The target was the phycocyanobilin lyase CpcT homolog from Nostoc sp.: MSFSPQLVNLGNYLAGEFDNREQALGEPIWFVHLRLWQRPVDLFSDDSITLFAEQANIVNLDRPYRQRILRLMPAPDSETGLYVQYYMPKNPSALIGAGRHPDLLKTLTPQQLELLPGCVLSVSQQTVAPNSYQFTASPLPNTCCTFSYLENTVQVSLGFAVTETELHTYDKGIDQETGKATWGAIVGPYRYTKREQY

The starting binder was a nanobody of 122 residues: EVQLLESGGGEVQPGGSLRLSCAASGFIFSIAIMSWYRQAPGKQREWVSTIFIGGSTLYAESVKGRFTISRDNAKNTLYLQMSSLRAEDTAVYYCAKPLNANDPFDEEYASWGQGTLVTVKP

Backbone model:
Amino acid sequence: MSFSPQLVNLGNYLAGEFDNREQALGEPIWFVHLRLWQRPVDLFSDDSITLFAEQANIVNLDRPYRQRILRLMPAPDSETGLYVQYYMPKNPSALIGAGRHPDLLKTLTPQQLELLPGCVLSVSQQTVAPNSYQFTASPLPNTCCTFSYLENTVQVSLGFAVTETELHTYDKGIDQETGKATWGAIVGPYRYTKREQY
Amino acid sequence: EVQLLESGGGEVQPGGSLRLSCAASGFIFSIAIMSWYRQAPGKQREWVSTIFIGGSTLYAESVKGRFTISRDNAKNTLYLQMSSLRAEDTAVYYCAKPLNANDPFDEEYASWGQGTLVTVKP
Repeated sequence: MSFSPQLVNLGNYLAGEFDNREQALGEPIWFVHLRLWQRPVDLFSDDSITLFAEQANIVNLDRPYRQRILRLMPAPDSETGLYVQYYMPKNPSALIGAGRHPDLLKTLTPQQLELLPGCVLSVSQQTVAPNSYQFTASPLPNTCCTFSYLENTVQVSLGFAVTETELHTYDKGIDQETGKATWGAIVGPYRYTKREQY
Repeated sequence: EVQLLESGGGEVQPGGSLRLSCAASGFIFSIAIMSWYRQAPGKQREWVSTIFIGGSTLYAESVKGRFTISRDNAKNTLYLQMSSLRAEDTAVYYCAKPLNANDPFDEEYASWGQGTLVTVKP
């Protein structure tokens, strides 16, 4: 199977261990010091590169949260366009710590995932230097990303910009009536630096 | 240092009402996500309600339509208006400031008050 250069590059850029240390030290009122793991997982490998993601507060690396699956795939209407489709594990607690211990991902199957149909990003690519790119992902037009959380339906806005060494994430909760941010990246993106390539 | 002080608890008959208050200091209240939790004797602490920056709210299913969370940023005070109280609402009620704004429901490192007891008589 041959994936496009754009898909392979996006997968490589997103795969890693990330940290926002400089941001958290400089802006502690607004940004929590987080570790983020994005670990390749062998799912949908016929047409996709798939990542498992979770994060933790630096003061408690043993209790990561927000387990999620990012499926990177070709956009259907473009030779070079990419989509990111989000899934949730049906049992996230079984995968706690899988970012640091990827053996936990070896038995994960598509049947153990819930597709989040409105949680899809359109990805564009910009060349920023020879063989160096920036990918920008934002919600697909006319979609609304929601999921069940603690007996409530919550709306979120997802997005990122990624280079070989930096990852900015724009994930935030959205008030469905006003459209205003409620939690997460309220005043700007989380700014991660890649600590380790996976 | 974060300080949270709950008040307004007491005894009430079924169907009655109470208003809880939480006086907050040691942080910028107006930009904090704030929550109420409760713990009945012998049970796990459970989430009740959250109010976000900008005023949007979420409620546990067991209290929807009966409880209203609110805040007064000028007074650094969080409120819980409770109505149609039932015996199962008997608990110590805590206000909480979550540590992690990305997951305001993670209680592991939240700052907590000392609690105020609500007793709904049988």

The site combined target strands bearing Q55, N57 and Y149 with loops that presented the aromatics W30, Y65 and W183 and the basic R63 and R66. The nanobody initially met it through all three CDRs and part of the framework. Numbering is sequential along each chain and follows no antibody scheme. The structures were all modeled, so every effect on binding is a prediction, with no measurement behind it. Each mutant was built on, and compared with, the best design up to that point, called the reference.

A101L/E108D ranked better than the starting design. In CDR3, A101 had only grazed target V32, W183 and G184, whereas the leucine made a main-chain hydrogen bond with the G184 backbone. The shorter acid at 108 kept its packing and salt bridge with target R63, while framework E61 lost a backbone hydrogen bond to target E151. The larger side chain at 101 may have seated the loop so that the backbones could pair, although the two substitutions were not separated. Both were carried forward.

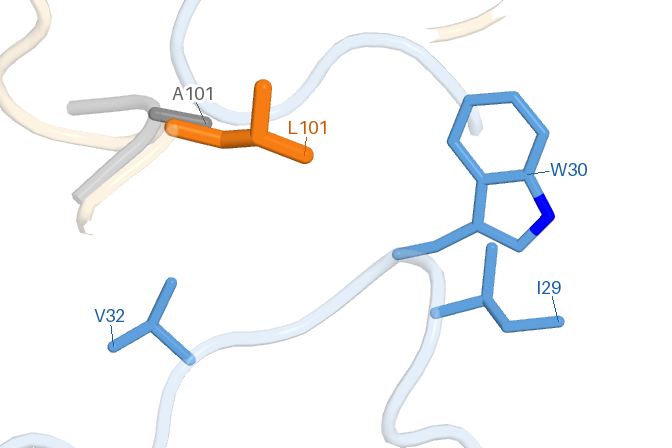
A101L is shown with target I29, W30 and V32, with the old side chain in gray, the new one in orange and target residues in blue. These views use one predicted model apiece and draw its polar contacts as dashes; the text counts only contacts that most of the models share.

F52H/N102T ranked far worse and was dropped. F52 in CDR2 had rested against target T182 and W183. N102 in CDR3 had touched target L34 and hydrogen-bonded to Q55, Y65 and R66. The mutant could not be placed reliably, so its contacts were unknown. Histidine is more polar than phenylalanine, and threonine lacks the reach of the asparagine amide, so either change could have been responsible.

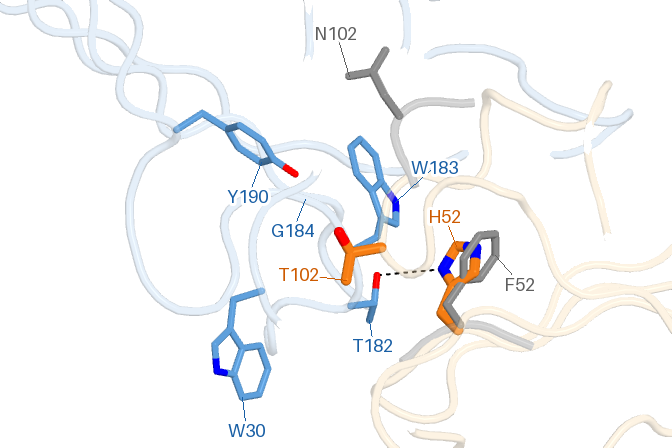
N102T and F52H appear with target W30, T182, W183, G184 and Y190, with the old binder superposed on the new pose.

N102D alone left the ranking about where it was, and the reference stood. The aspartate preserved the hydrogen bonds to target Q55 and Y65 and formed a salt bridge with R66. Elsewhere, binder Y109 gained a hydrogen bond to target R63 as binder D103 lost one to target Y149. The pocket apparently accepted an acid shaped like asparagine, with the new charge pair perhaps only repaying the cost of taking a carboxylate out of water.

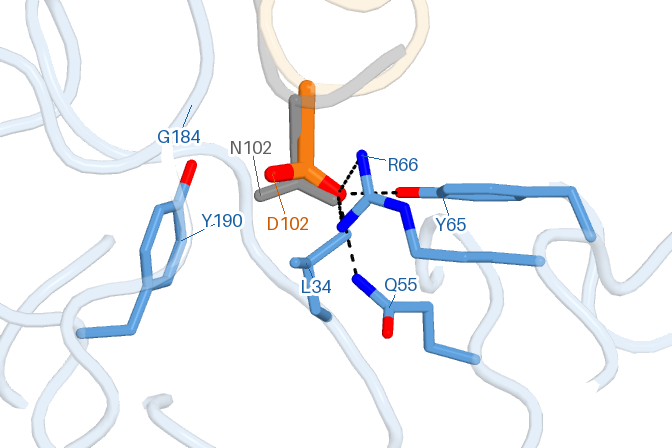
N102D is shown among target L34, Q55, Y65, R66, G184 and Y190.

With L58V/N100Y, the design ranked far worse, and neither substitution was kept. L58 in CDR2 had made only glancing contact with target V154, while N100 in CDR3 had lain against target V32 and hydrogen-bonded to Y65. No dependable docking emerged for the mutant. A tyrosine may have been too large for the space at 100, but a cost from shortening 58 could not be excluded.

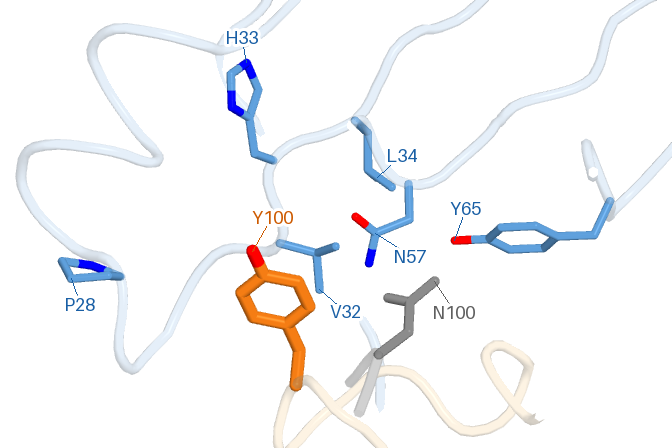
N100Y is shown with target P28, V32, H33, L34, N57 and Y65.

S56A/F105T ranked about level with the reference and was not adopted. Alanine at 56 in CDR2 stayed against target D175 but had no hydroxyl to bond with it. Threonine at 105 in CDR3 kept target L150 and lost Y149. Binder L58 now reached target Y149, L150 and V154, which may have offset both these losses and those of two CDR3 hydrogen bonds. Neither the serine hydroxyl nor the phenyl ring seemed essential in this background.

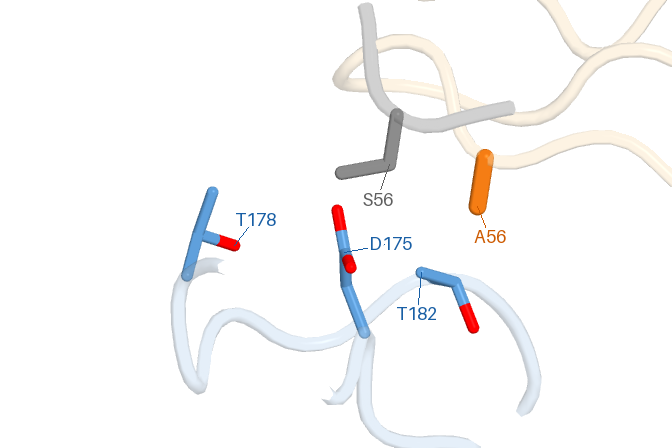
S56A is shown beside target D175, T178 and T182.

F52L/D103F ranked better and became the reference. Leucine at 52 covered target T182 and W183, as the phenylalanine had. In CDR3, D103 had touched target Y65 and hydrogen-bonded to Y149, and its replacement nestled among Y65, R66, Y149 and W183. Binder I53 also gained contact with target T182 and I186, while binder N102 lost its hydrogen bonds to target R66. Three aromatics and an arginine make a natural setting for a phenyl ring, which offered a plausible explanation, though the pair did not reveal each substitution's share.

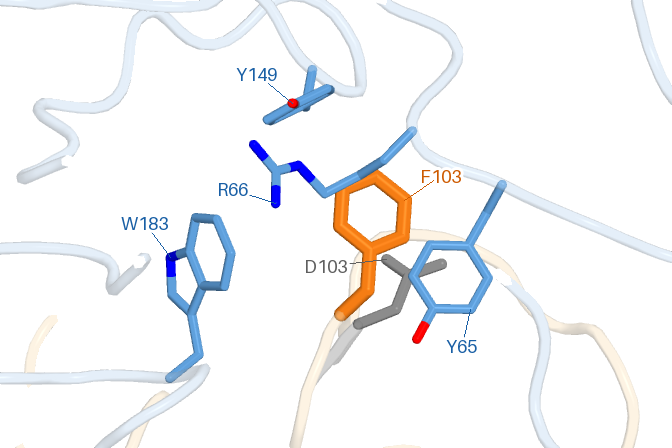
D103F is shown with target Y65, R66, Y149 and W183.

I53L/N102D made no appreciable difference to the ranking, so the reference was retained. Leucine at 53 in CDR2 reproduced the isoleucine's backbone pairing with target T182 and its packing against T182 and I186. D102 likewise matched the asparagine, touching target L34 and Y190 and hydrogen-bonding to Q55 and Y65. A salt bridge appeared between binder D106 and target R63, and binder L101 slipped off target I186, but the two conservative exchanges otherwise changed little.

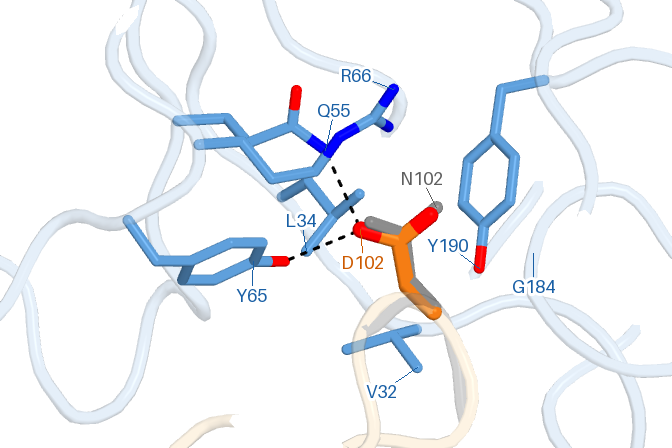
N102D is shown with target V32, L34, Q55, Y65, R66, G184 and Y190.

The L52F/I53R mutant ranked worse and was set aside. The restored phenylalanine still contacted target T182 and W183. Arginine at 53, however, lay against target W30, giving up the backbone bond to T182 and the packing on T182 and I186. Binder W47, L58 and Y59 also lost contacts with target L150 or N152. A long, charged side chain probably suited this small, largely nonpolar patch poorly, although the reversion at 52 may have contributed.

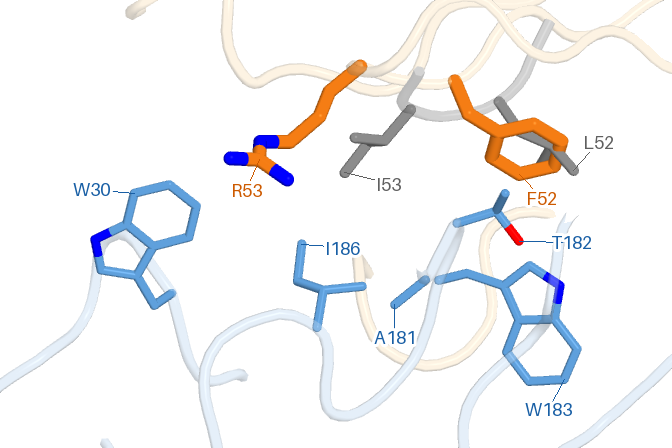
I53R and L52F are shown with target W30, A181, T182, W183 and I186.

For N100H/N102D the ranking was essentially unchanged, as was the reference. Histidine at 100 left target Y65, hydrogen-bonded to the backbone of P28 and I29, and leaned on W30, F31 and V32. The aspartate kept a hydrogen bond to target Y65 and gained a salt bridge to R66, but lost the bond to Q55. The loop seemed to have traded one set of interactions for another of similar worth.

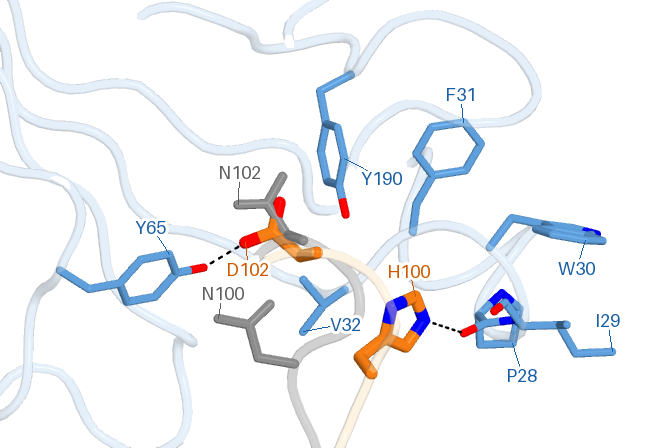
N102D and N100H are shown with target P28, I29, W30, F31, V32, Y65 and Y190.

I53L/N100H ranked better, and both substitutions entered the reference. L53 again preserved the backbone bond to target T182 and the contacts with T182 and I186. H100 simply rested on target V32, in place of the asparagine's hydrogen bond and packing with Y65. These contacts did not explain the gain. Each substitution had been neutral when paired with N102D, so they may have helped each other, or the aspartate may have masked a benefit.

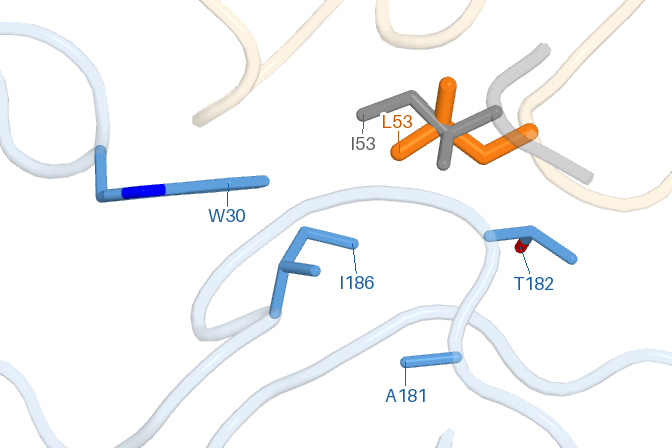
I53L is shown with target W30, A181, T182 and I186.

F103Q ranked far worse, and the phenylalanine stayed. Where the ring had engaged target Y65, R66, Y149 and W183, glutamine held only Y65. New polar contacts, including a salt bridge from binder E107 to target R63, did not compensate. This single substitution isolated the importance of position 103, and suggested that a flexible amide could not replace a broad, flat surface in the aromatic pocket.

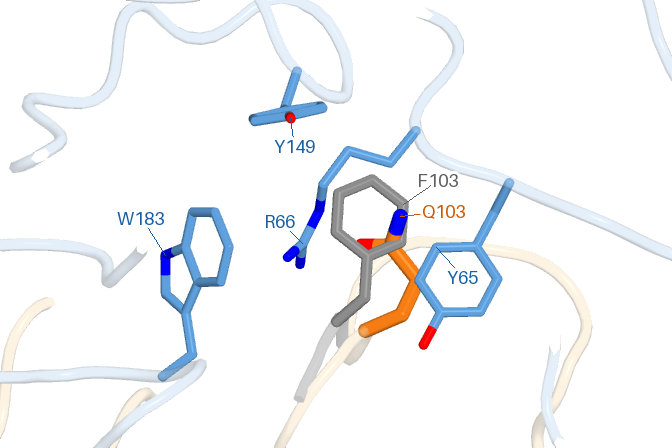
F103Q is shown with target Y65, R66, Y149 and W183.

L53N/P104F also ranked far worse and was discarded. L53 had covered target T182 and I186, and P104 in CDR3 had sat against target W183. The mutant's position on the target was too uncertain for contacts to be assigned. Asparagine would put a polar group on a nonpolar patch, while replacing proline would both loosen the loop and add bulk, and either could have unsettled the complex.

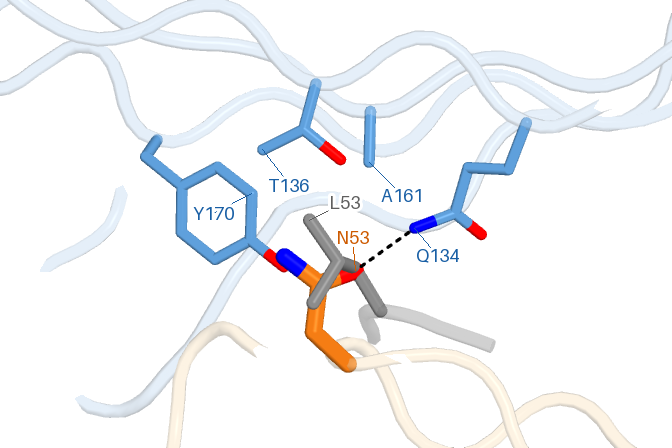
L53N appears with target Q134, T136, A161 and Y170, with the old binder superposed on the new pose.

P104Y/Y109S ranked far worse than the reference, which remained in place. The tyrosine at 104 touched more of the target than proline had, adding Y65, R66, F147 and Y149 to W183. Yet much of that surface already served binder F103, which lost target Y65, and binder N102 lost its hold on target Q55 and Y190. Farther along CDR3, Y109 had packed against target N57 and Y65 and bonded to the R63 backbone, whereas serine merely brushed N57 and V59. Competition between neighboring rings, removal of the ring at 109, or both could account for the result.

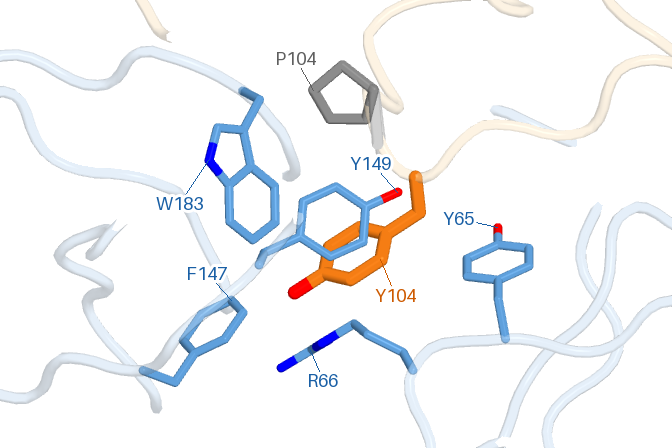
P104Y is shown with target Y65, R66, F147, Y149 and W183.

P98A ranked better and was carried forward. Neither proline nor alanine at this position near the base of CDR3 made a persistent contact with the target, so the interface offered no direct explanation. Releasing proline's backbone constraint may have let the loop adopt its bound shape more easily.

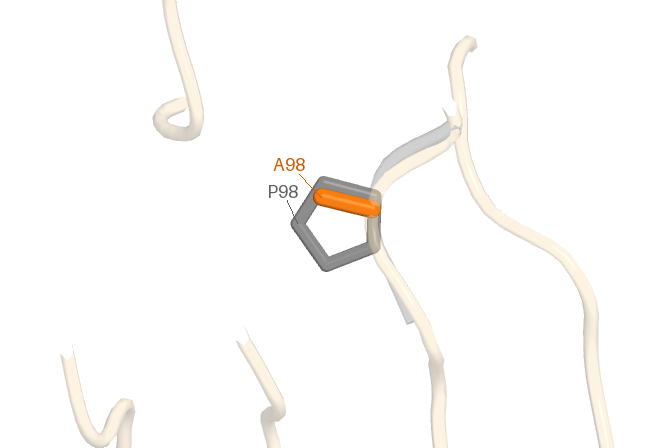
P98A is shown with no target residue near enough to be drawn.

F103Y/D108E ranked about the same and did not replace the reference. Tyrosine at 103 retained target Y65, R66 and W183 but lost Y149, and glutamate at 108 kept the salt bridge to target R63. Framework W47 picked up target Y149, while binder E61 came close to the like-charged target E151. The pocket appeared to tolerate another aromatic ring, and the arginine an acid of either length.

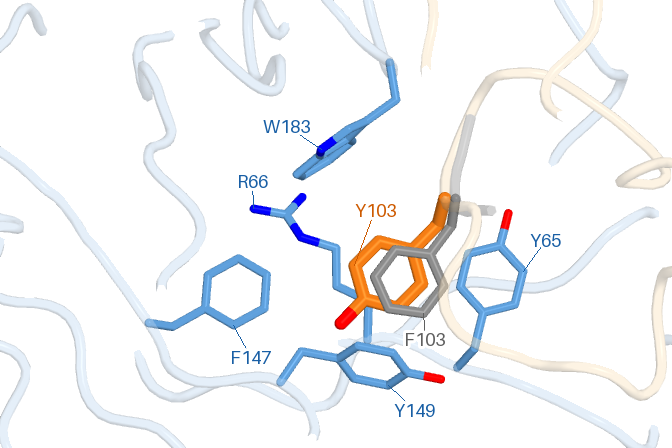
F103Y is shown with target Y65, R66, F147, Y149 and W183.

The single substitution L52S ranked far worse and was not kept. Serine still touched target T182 but no longer reached W183. Its binder neighbor L53 shifted to target W30, losing the backbone bond to T182 and the packing on T182 and I186. Since both phenylalanine and leucine had reached the tryptophan, hydrophobic bulk at 52 probably helped to hold CDR2 against this target loop.

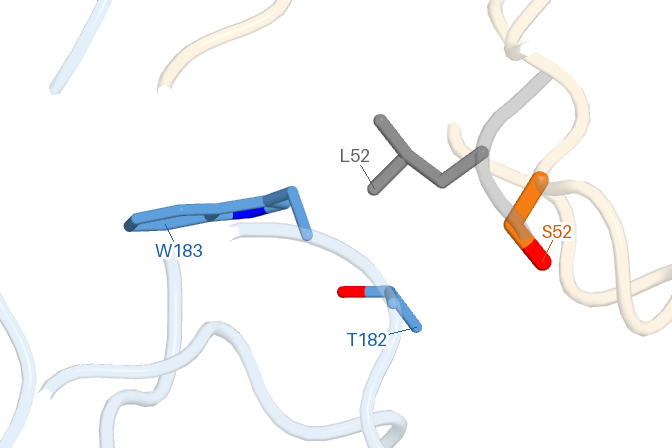
L52S is shown beside target T182 and W183.

L101A/D108E, which restored both starting residues, ranked far worse and left the reference unchanged. Alanine kept the backbone bond to target G184 and contact with I186 but lost W30. E108 kept its salt bridge to target R63, though without the packing. Binder F103 also came away from target R66, Y149 and W183. The earlier tolerance of D108E hinted that the leucine's bulk braced the loop beyond any role in backbone pairing, but L101A was never tested alone.

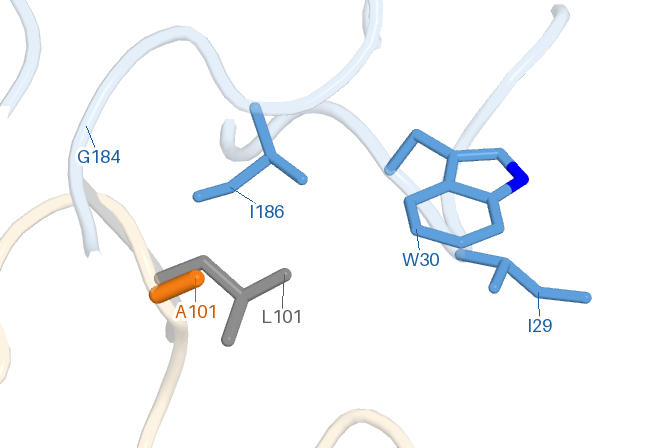
L101A is shown with target I29, W30, G184 and I186.

The best design overall was the reference established by P98A, carrying F52L/I53L/P98A/N100H/A101L/D103F/E108D. It ranked far better than the starting nanobody, and its interface was predicted with confidence.

Its sequence was: EVQLLESGGGEVQPGGSLRLSCAASGFIFSIAIMSWYRQAPGKQREWVSTILLGGSTLYAESVKGRFTISRDNAKNTLYLQMSSLRAEDTAVYYCAKALHLNFPFDEDYASWGQGTLVTVKP

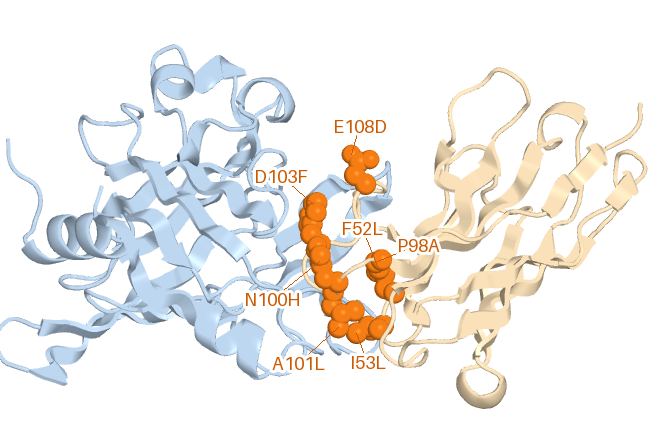
The whole final complex is shown with the target in pale blue, the binder in pale orange and the side chains that differ from the start as orange spheres.

Taken together, the predictions favored a binder that surrounded target W183 with nonpolar side chains and paired its backbone with the flanking T182 and G184. The clearest preferences were an aromatic ring at binder position 103, set among target Y65, R66, Y149 and W183, and a sizeable hydrophobe such as leucine at binder position 52. Alanine was preferred to proline at 98, away from the contact surface. Paired substitutions gave less direct support for an aliphatic residue at 53, leucine at 101 against target W30 and I186, and keeping binder P104 and Y109.

Around that core, the models accepted asparagine or aspartate at 102 for hydrogen bonding near target Q55 and Y65, and either acid at 108 opposite target R63. Histidine at 100 was favored together with leucine at 53, while 56 and 105 tolerated smaller residues. Extra salt bridges brought no evident gain in predicted binding. The predictions argued against nonaromatic polar replacements at 52 and 103 and, with less certainty about the individual culprits, against polar or charged residues at 53, trimming 101 or 109, and crowding CDR3 with tyrosine at 100 or a large aromatic at 104.